# Tuning a nanobody against a YCII-related domain

A histidine on a β-strand, in the company of several phenylalanines, marked the binding site on this YCII-related domain-containing protein from the FCB group. The binder was a nanobody (VHH). Every complex described here was a computer model, and every outcome a prediction rather than a measurement.

Target sequence: MPYRCMLRISFGEVGRSLTADEFATNGEKFKGLMQDWKKAGIRLIGTFGNSAHPGGYAHELLLEVNNYDDVGLIDRGLMREIKFESHQVDFGTAREWAEQGWDDA

Starting nanobody: QVQLQESGGGLVQPGGSLRLSCAASGSISGLNYVGWYRQAPGKQREPVAISLSGGSTNYAEPVKGRFTISRDNAQNKVYLQMNSLKPEDTAVYYCWLYDFLEFEVSWGQGTQVTVSS

The predicted pose of the binder on its target:
């Protein structure tokens, strides 16, 4: 079964001090990291917003990863390349919803 | 890419007020960072104000207490209320947005503000 990784990034107080050029640089570096992840066999399921969360997240990404080593790859790339206040990387197993009956209705 | 269009610029006397508006072609809800920059003749573009989705704001020191950024996420608009205007506020004002879904910054084309007696 594929593994899933939920990545959440908050700019917080760091974001208040970033310039538009620094945000643009972050964006380009993000896209570069995503290409590295693609080459490593990591699949992007989607990007999401979370406007209901009081603290707000700048980016939320759902990824399918090969194994736990991919979490390290993601984490190291983010810490090296991206300016942000905090991040969270959740790792878990996936299950097809069709086996659970959600799609049978 | 989100398209941005500023309006509300013009000629105003010192001490006067203007309200700038920025219309976005896409959602500016919740998670986008939006703000205003300005560029005076012969100078580099400089930050004026930024608004975060949670209501937090930050202002450049020269405009604190005189300018107020606000947003209307339902109408995809950002505003800059400029009070107690001074000749040194004369500049082209640019709206900008960081798009969390595309990982990109978008800029408007600018609106001229001229403060002169």
């Amino acid at each position: 079964m594929p593994y899933r990784c939920m990545l959440r990034i908050s700019f917080g107080e760091v974001g208040r001090s970033l310039t538009a050029d620094e945000f643009a640089t972050n964006g380009e570096k993000f896209k570069g990291l995503m290409q590295d992840w693609k080459k490593a066999g990591i699949r992007l399921i989607g990007t999401f917003g979370n406007s209901a969360h009081p603290g707000g997240y700048a980016h939320e990404l759902l990824l399918e990863v090969n194994n736990y080593d991919d979490v390290g790859l993601i984490d190291r790339g983010l810490m090296r390349e991206i300016k942000f206040e905090s991040h969270q990387v959740d790792f878990g197993t996936a299950r097809e919803w069709a086996e659970q009956g959600w799609d049978d209705a | 890419q989100v398209q941005l269009q500023e309006s509300g610029g013009g000629l105003v006397q010192p001490g006067g007020s203007l309200r700038l508006s920025c219309a976005a072609s896409g959602s500016i809800s919740g998670l986008n960072y939006v703000g205003w920059y300005r560029q005076a003749p012969g100078k580099q573009r400089e930050p004026v104000a930024i608004s975060l989705s949670g209501g937090s704001t930050n202002y450049a020191e020269p405009v604190k207490g005189r300018f107020t950024i606000s947003r209307d996420n339902a109408q995809n608009k950002v505003y800059l209320q400029m009070n107690s205007l001074k000749p040194e506020d004369t500049a082209v004002y640019y709206c900008w947005l960081y798009d969390f879904l595309e990982f990109e910054v978008s800029w408007g084309q600018g609106t001229q503000v001229t403060v002169s007696s």

Residues are numbered sequentially along each chain, without an antibody numbering scheme. In the starting model, the nanobody's CDR3 reached that histidine, target H59, and a helical surface bearing A20, F23 and K31. CDR1 and CDR2 lay around target G15, R16 and Y57. Each variant was made from the running best, initially the starting nanobody, and compared with it.

## 1. L52N and G54P

Both mutations fell in CDR2, where L52 had rested against target R16 and G54 had made no lasting contact. The variant was a better predicted binder and became the running best.

N52 still lay against R16, and P54 stayed clear of the target. Elsewhere, binder F103 left target T47, and binder E104 approached the similarly charged target E28. These contacts did not explain the gain. Proline may have stiffened the loop, but neither mutation was tested alone.

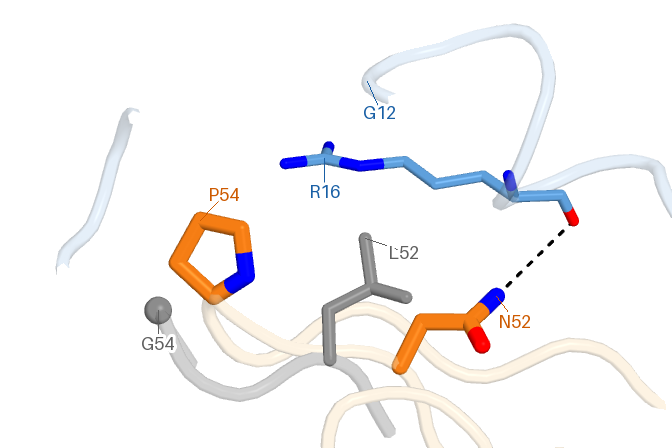
L52N and G54P near target G12 and R16, with old side chains in gray, new ones in orange and target residues in blue. Here and below, any dashes link polar atoms that lie close in one sampled model; a bond that most other predictions lack is treated as absent in the text.

## 2. Y98F

In CDR3, Y98 had packed against target F23 and H59 and formed a hydrogen bond with H59. Removing its hydroxyl was expected to reduce affinity, so tyrosine stayed.

The nanobody shifted, placing F98 against target F23 and G27, and binder F103 also lost touch with H59. The hydroxyl had probably helped hold CDR3 against the histidine.

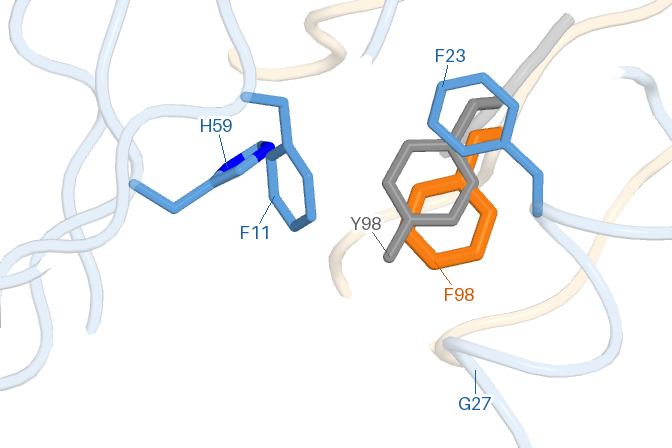
Y98F with target F11, F23, G27 and H59.

## 3. Y33W and E102I

Y33 of CDR1 had nestled against target F11, G15 and F23, while E102 of CDR3 had only grazed target K31. This pair was predicted to bind far worse and was discarded.

No reliable binding pose emerged. Tryptophan may have been too bulky for the tyrosine's space, although the lost negative charge near K31 could also have mattered.

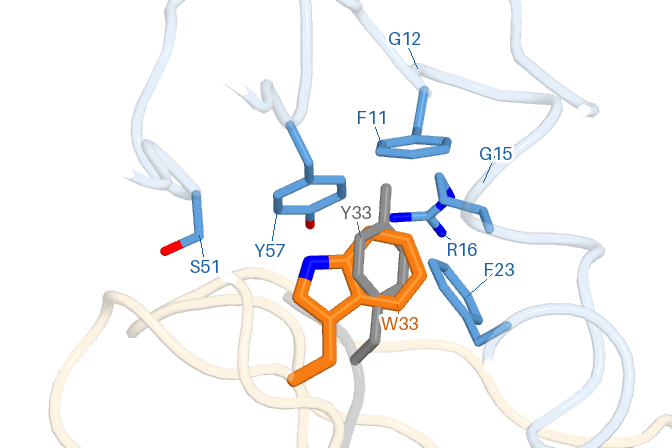
Y33W with target F11, G12, G15, R16, F23, S51 and Y57.

## 4. Y33W and Y98N

This variant replaced both tyrosines that touched target F23. Y33 had also met target F11 and G15, and Y98 had hydrogen-bonded to target H59. It underperformed severely in silico and was dropped.

Again the model could not place the nanobody with confidence. Asparagine can form hydrogen bonds but lacks tyrosine's reach and ring. Tryptophan at position 33 was common to this variant and the previous one, which made it a suspect without isolating its effect.

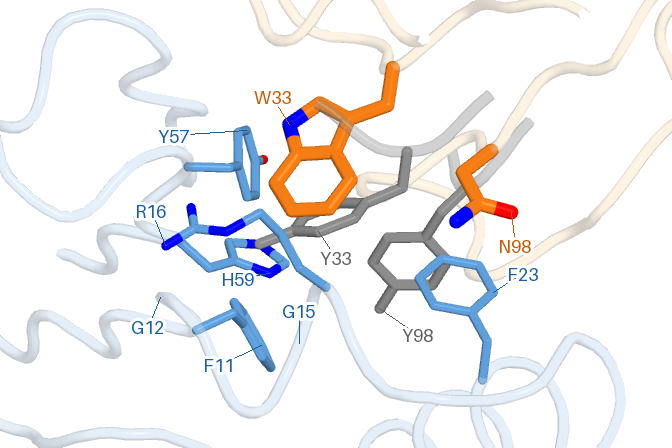
Y33W and Y98N with target F11, G12, G15, R16, F23, Y57 and H59.

## 5. Y33E

Glutamate replaced the CDR1 ring that had lain against target F11, G15 and F23. The mutation was predicted to be very harmful, and Y33 was kept.

The complex had no dependable pose. Burying a carboxylate between phenylalanines would strip away its water with little in return, a likely reason for the loss.

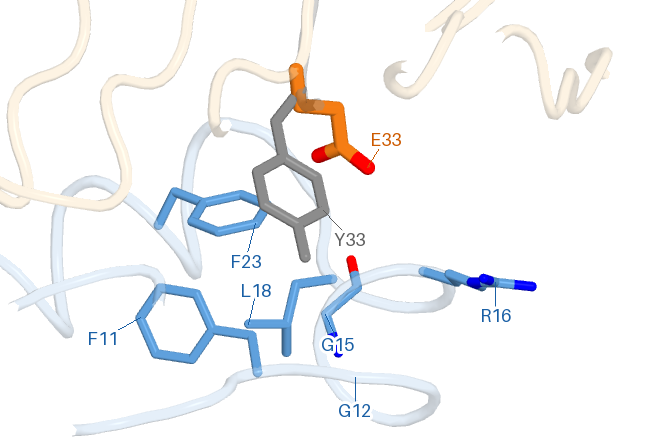
Y33E, laid onto the earlier design's pose, with target F11, G12, G15, R16, L18 and F23.

## 6. Y33K

Lysine brought a positive charge to the same position, where tyrosine had contacted target F11, G15 and F23. It was a much poorer predicted binder, leaving the running best unchanged.

This variant also lacked a trustworthy pose. Since charges of both signs fared badly, the patch seemed to call for an uncharged side chain that could pack against its rings.

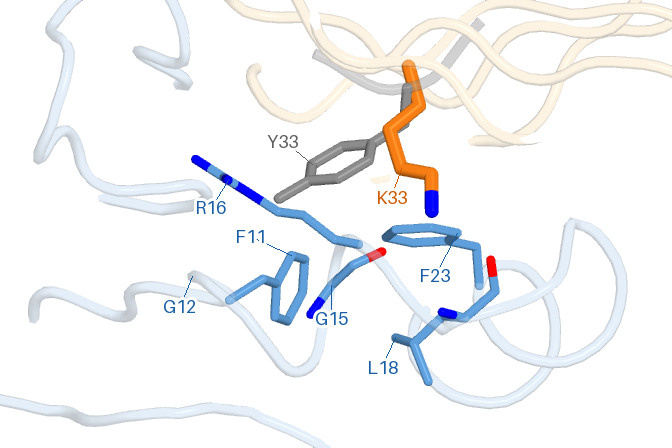
Y33K, laid onto the earlier design's pose, with target F11, G12, G15, R16, L18 and F23.

## 7. N52L and F100L

N52 in CDR2 had touched target R16. F100 in CDR3 had packed on target G49 while its backbone hydrogen-bonded to target H59. Together, the mutations were expected to enhance affinity, and both were carried forward.

L52 contacted target G15 as well as R16. L100 kept the backbone bond and fitted against target G49, N50, S51 and H59. Binder I50 gained contact with target F23, and binder N58 with R16. The smaller, more flexible leucine at position 100 may have let the loops seat more closely, though the credit could not be divided. With position 52 restored, only P54 remained from the first variant.

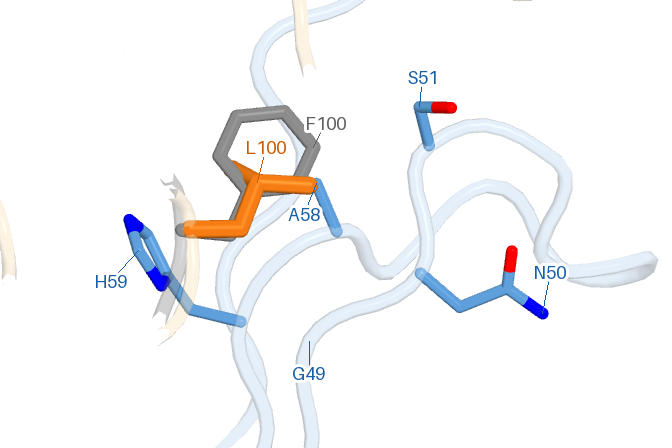
F100L with target G49, N50, S51, A58 and H59.

## 8. L52Y and L100F

Aromatic rings replaced two leucines: L52, against target G15 and R16, and L100, against target G49, N50, S51 and H59. The variant underperformed in silico, so both leucines stayed.

Y52 touched only R16. F100 reached target F11, Y57 and A58 but left N50 and S51. Binder Y37 lost its hydrogen bond to the backbone of target A20, and binder I50 left target R16 and F23. One or both rings may have pushed the neighboring surface out of register.

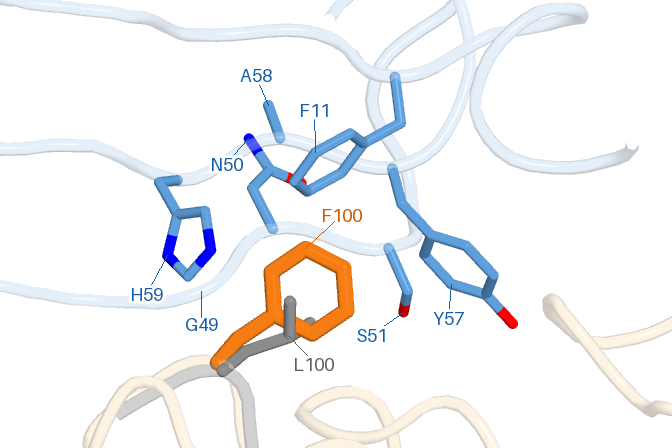
L100F with target F11, G49, N50, S51, Y57, A58 and H59.

## 9. I50V and L100D

I50 in CDR2 had packed against target R16 and F23, and L100 against target G49 through S51 and H59. The pair was predicted to bind worse and was not kept.

V50 made no steady contact, while D100 merely brushed target G49, A58 and H59, without the backbone hydrogen bond. Binder L101 also left target F48. Both mutations removed nonpolar surface, and either could have loosened the fit.

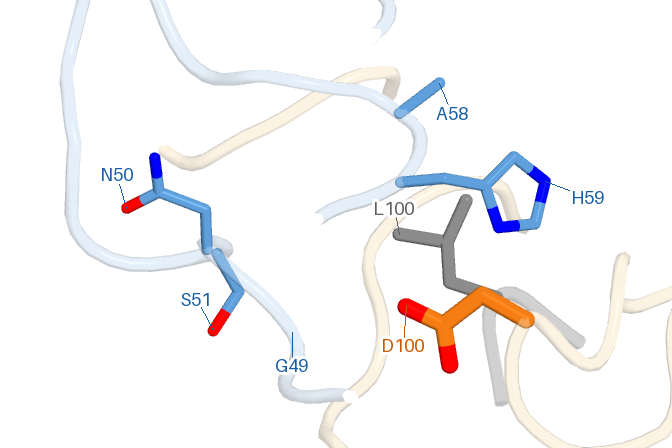
L100D with target G49, N50, S51, A58 and H59.

## 10. T57R and L101F

T57 in CDR2 had skimmed target R16, and L101 in CDR3 had leaned on target F48. These mutations were expected to reduce affinity and were set aside.

R57 still only skimmed R16. F101 added contact with target G49, but binder F103 lost target L61. Bringing two arginines together may have been unfavorable, although the contacts offered no clear explanation.

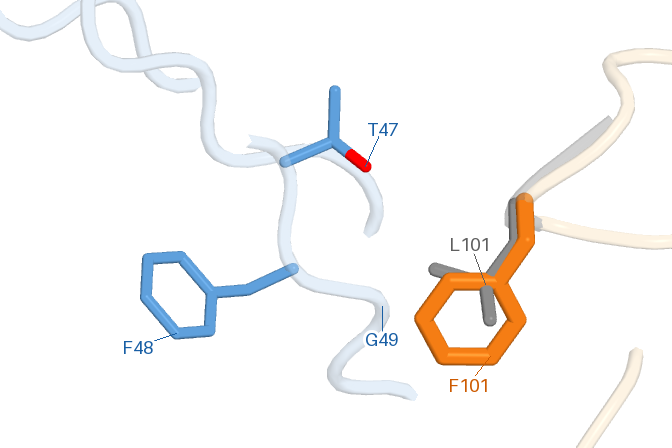
L101F with target T47, F48 and G49.

## 11. L100R

Here L100, which had packed against target G49, N50, S51 and H59, was changed alone. Arginine made a far poorer predicted binder, and leucine was retained.

R100 preserved the backbone bond to H59, hydrogen-bonded to the backbone of target Y57 and touched target A58. However, it gave up the leucine's packing. The added hydrogen bond apparently could not pay for that loss and for confining a long, charged side chain.

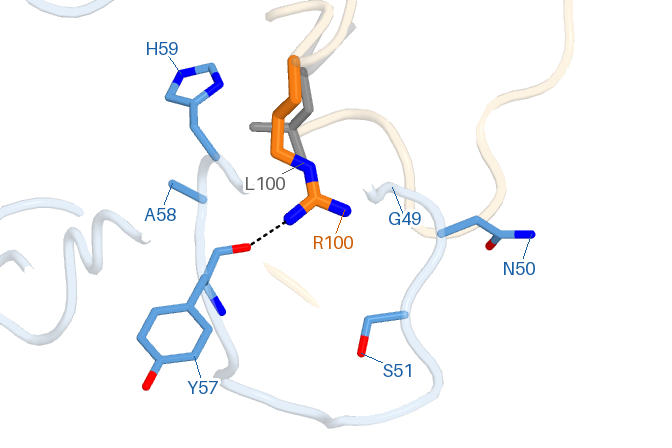
L100R with target G49, N50, S51, Y57, A58 and H59.

## 12. Y33F

In the running best, Y33 sat against target F11, F23, S51 and A58. Removing its hydroxyl was predicted to be helpful, and this variant became the running best.

F33 kept the same neighbors. The tyrosine had shown no hydrogen bond to the target, so its hydroxyl was probably a polar burden in a largely nonpolar patch. That reading also fitted the results with glutamate and lysine, while the tryptophan variants hinted at a size limit.

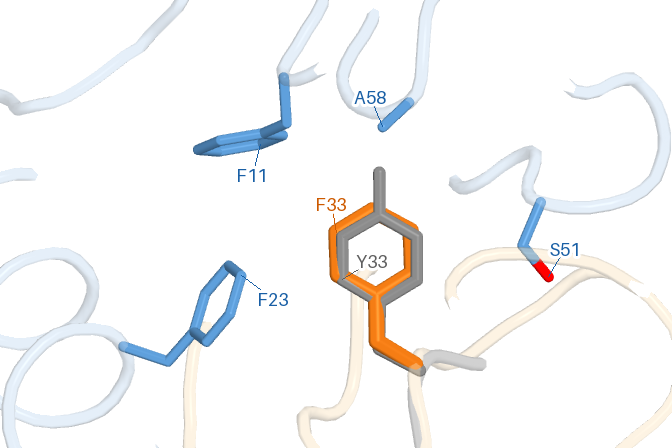
Y33F with target F11, F23, S51 and A58.

## 13. L100R

Arginine was now introduced with F33 present, replacing a leucine that contacted target G49, N50, S51, A58 and H59. It was expected to reduce affinity sharply and was discarded.

R100 again bonded to the backbone of target Y57 and packed only on A58. Binder N32 and F33 both lost their contacts with target S51, suggesting that the disturbance had spread to CDR1.

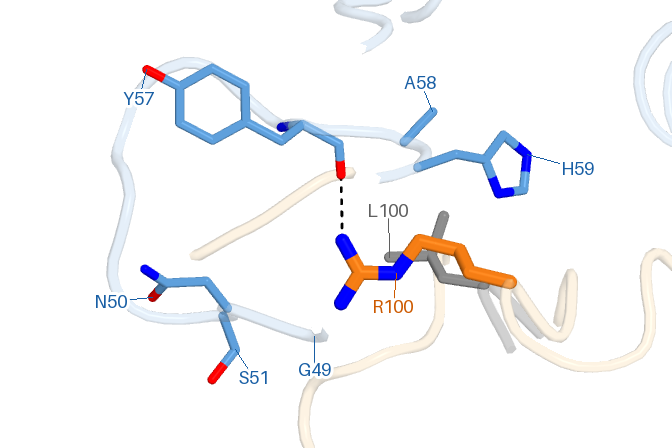
L100R in the F33 background, with target G49, N50, S51, Y57, A58 and H59.

## 14. N32D and L52Y

The backbone of N32 in CDR1 had hydrogen-bonded to target S51, and L52 had covered target G15 and R16. The variant was predicted to bind worse, so neither mutation was adopted.

D32 barely reached S51, and Y52 touched only R16. Although binder S53 gained a hydrogen bond to the S51 backbone, binder Y37 lost its bond to target A20 and binder I50 left R16. The same two losses had accompanied L52Y in variant 8, pointing tentatively to the tyrosine's bulk.

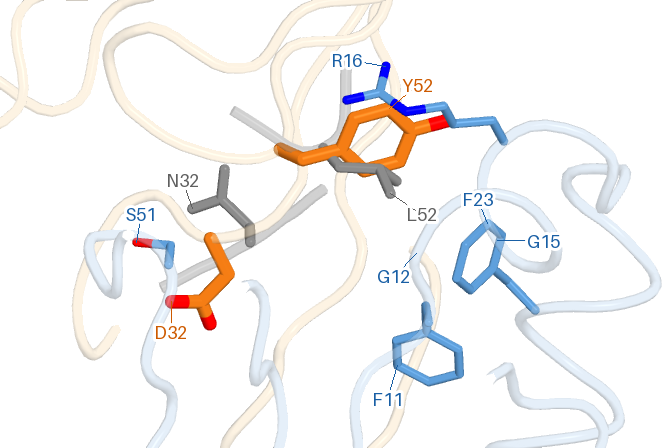
L52Y and N32D with target F11, G12, G15, R16, F23 and S51.

## 15. L31I

L31 in CDR1 had rested on target G49. Exchanging it for its isomer was predicted to be harmless but brought no clear gain, and leucine remained.

I31 made only glancing contact with target G49 and S51. The leucine's precise fit therefore seemed to matter little.

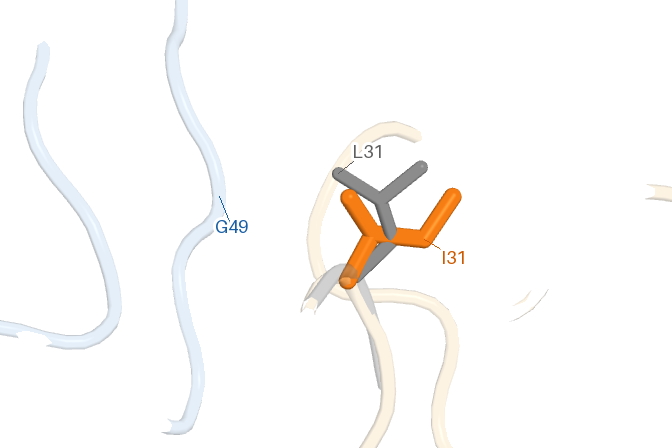
L31I beside target G49.

## 16. Y98F

Y98 still packed against target F23 and H59 and hydrogen-bonded to the histidine. In this newer background, the phenylalanine variant underperformed in silico and was not retained.

F98 again lay against target F23 and G27. Binder L100 lost target N50 and A58, and binder L101 lost target F48. The contrast with Y33F suggested that a tyrosine hydroxyl earned its place when it had a hydrogen-bonding partner.

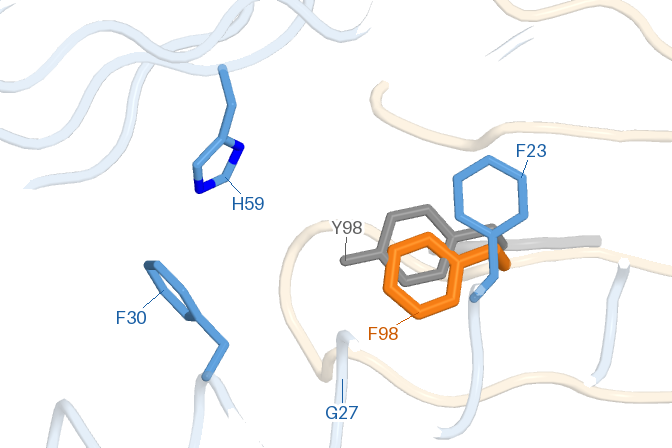
Y98F with target F23, G27, F30 and H59.

## 17. S53T

S53 in CDR2 had lightly touched the target stretch from S51 to P54. Threonine left predicted affinity about the same, and serine was kept.

T53 packed on target S51. Its extra methyl group evidently found room, but the contact seemed to add little.

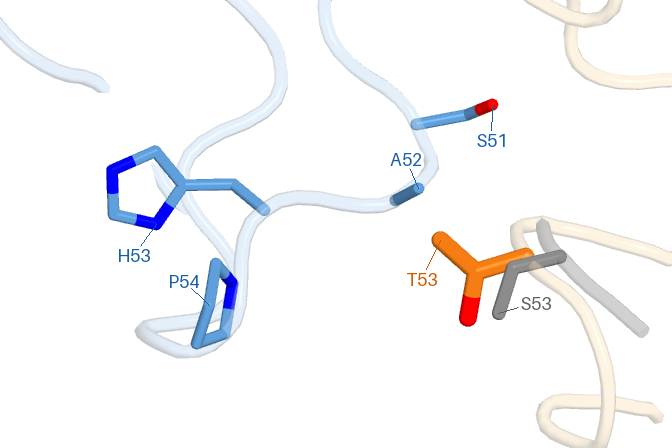
S53T with target S51, A52, H53 and P54.

## 18. G30D and F103L

G30 in CDR1 had shared a backbone-to-backbone hydrogen bond with target S51. F103 in CDR3 had packed against target G27, F30, K31, M34 and H59. The variant outperformed the running best in silico, and both mutations were adopted.

D30 packed on target G49, and its backbone bonded to target Y57. L103 retained only target G27, F30 and K31. Binder F33 and L52 both gained contact with Y57, while binder N32 and F33 left S51. This resettling around Y57 may have outweighed the lost contacts, but neither mutation could be credited alone.

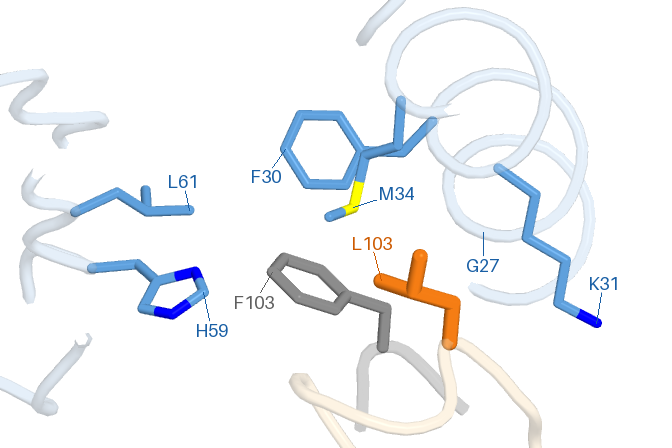
F103L with target G27, F30, K31, M34, H59 and L61.

## What the target wanted from a binder

Variant 18 was the best design overall. It differed from the start by G30D, Y33F, G54P, F100L and F103L, had a confidently modeled interface and was predicted to bind far better.

Final nanobody: QVQLQESGGGLVQPGGSLRLSCAASGSISDLNFVGWYRQAPGKQREPVAISLSPGSTNYAEPVKGRFTISRDNAQNKVYLQMNSLKPEDTAVYYCWLYDLLELEVSWGQGTQVTVSS

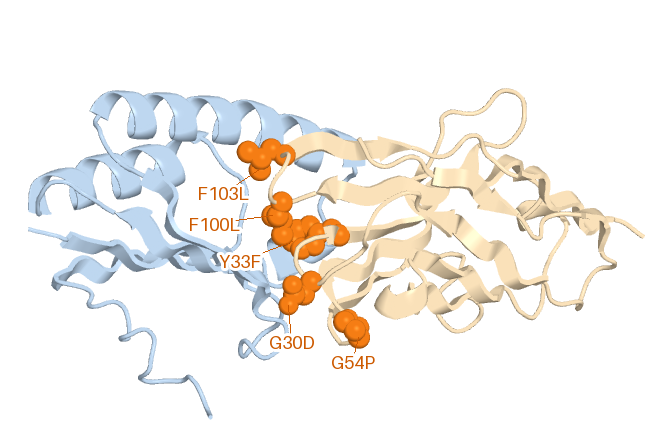
The whole final complex, with the target in pale blue, the binder in pale orange and the side chains that differ from the start as orange spheres.

The predictions favored a nonpolar center built around target F23. Binder position 33 did best with phenylalanine, which ended up against target F11, F23 and Y57. Position 98 preferred tyrosine to phenylalanine, probably for its hydrogen bond to target H59, although that bond was absent from the final model. Leucine suited position 100, against target Y57 and H59. Aliphatic side chains at positions 50, 52 and 103 completed the packing, though these were only tested in paired mutations.

Several untested binder positions also carried the modeled interface. Y37, W96, V105 and W107 surrounded target A20, and S56 and N58 hydrogen-bonded to target R16. Binder R45 formed a salt bridge with target D21, as did binder E104 with target K31.

The predictions argued most strongly against a charge at binder position 33 or arginine at 100, and also against removing the hydroxyl at 98. Paired mutations cast doubt on tryptophan at 33, tyrosine at 52 and aspartate at 100. Overall, the models favored snug, moderately sized nonpolar side chains at the center, with polar groups placed where the target offered them a partner.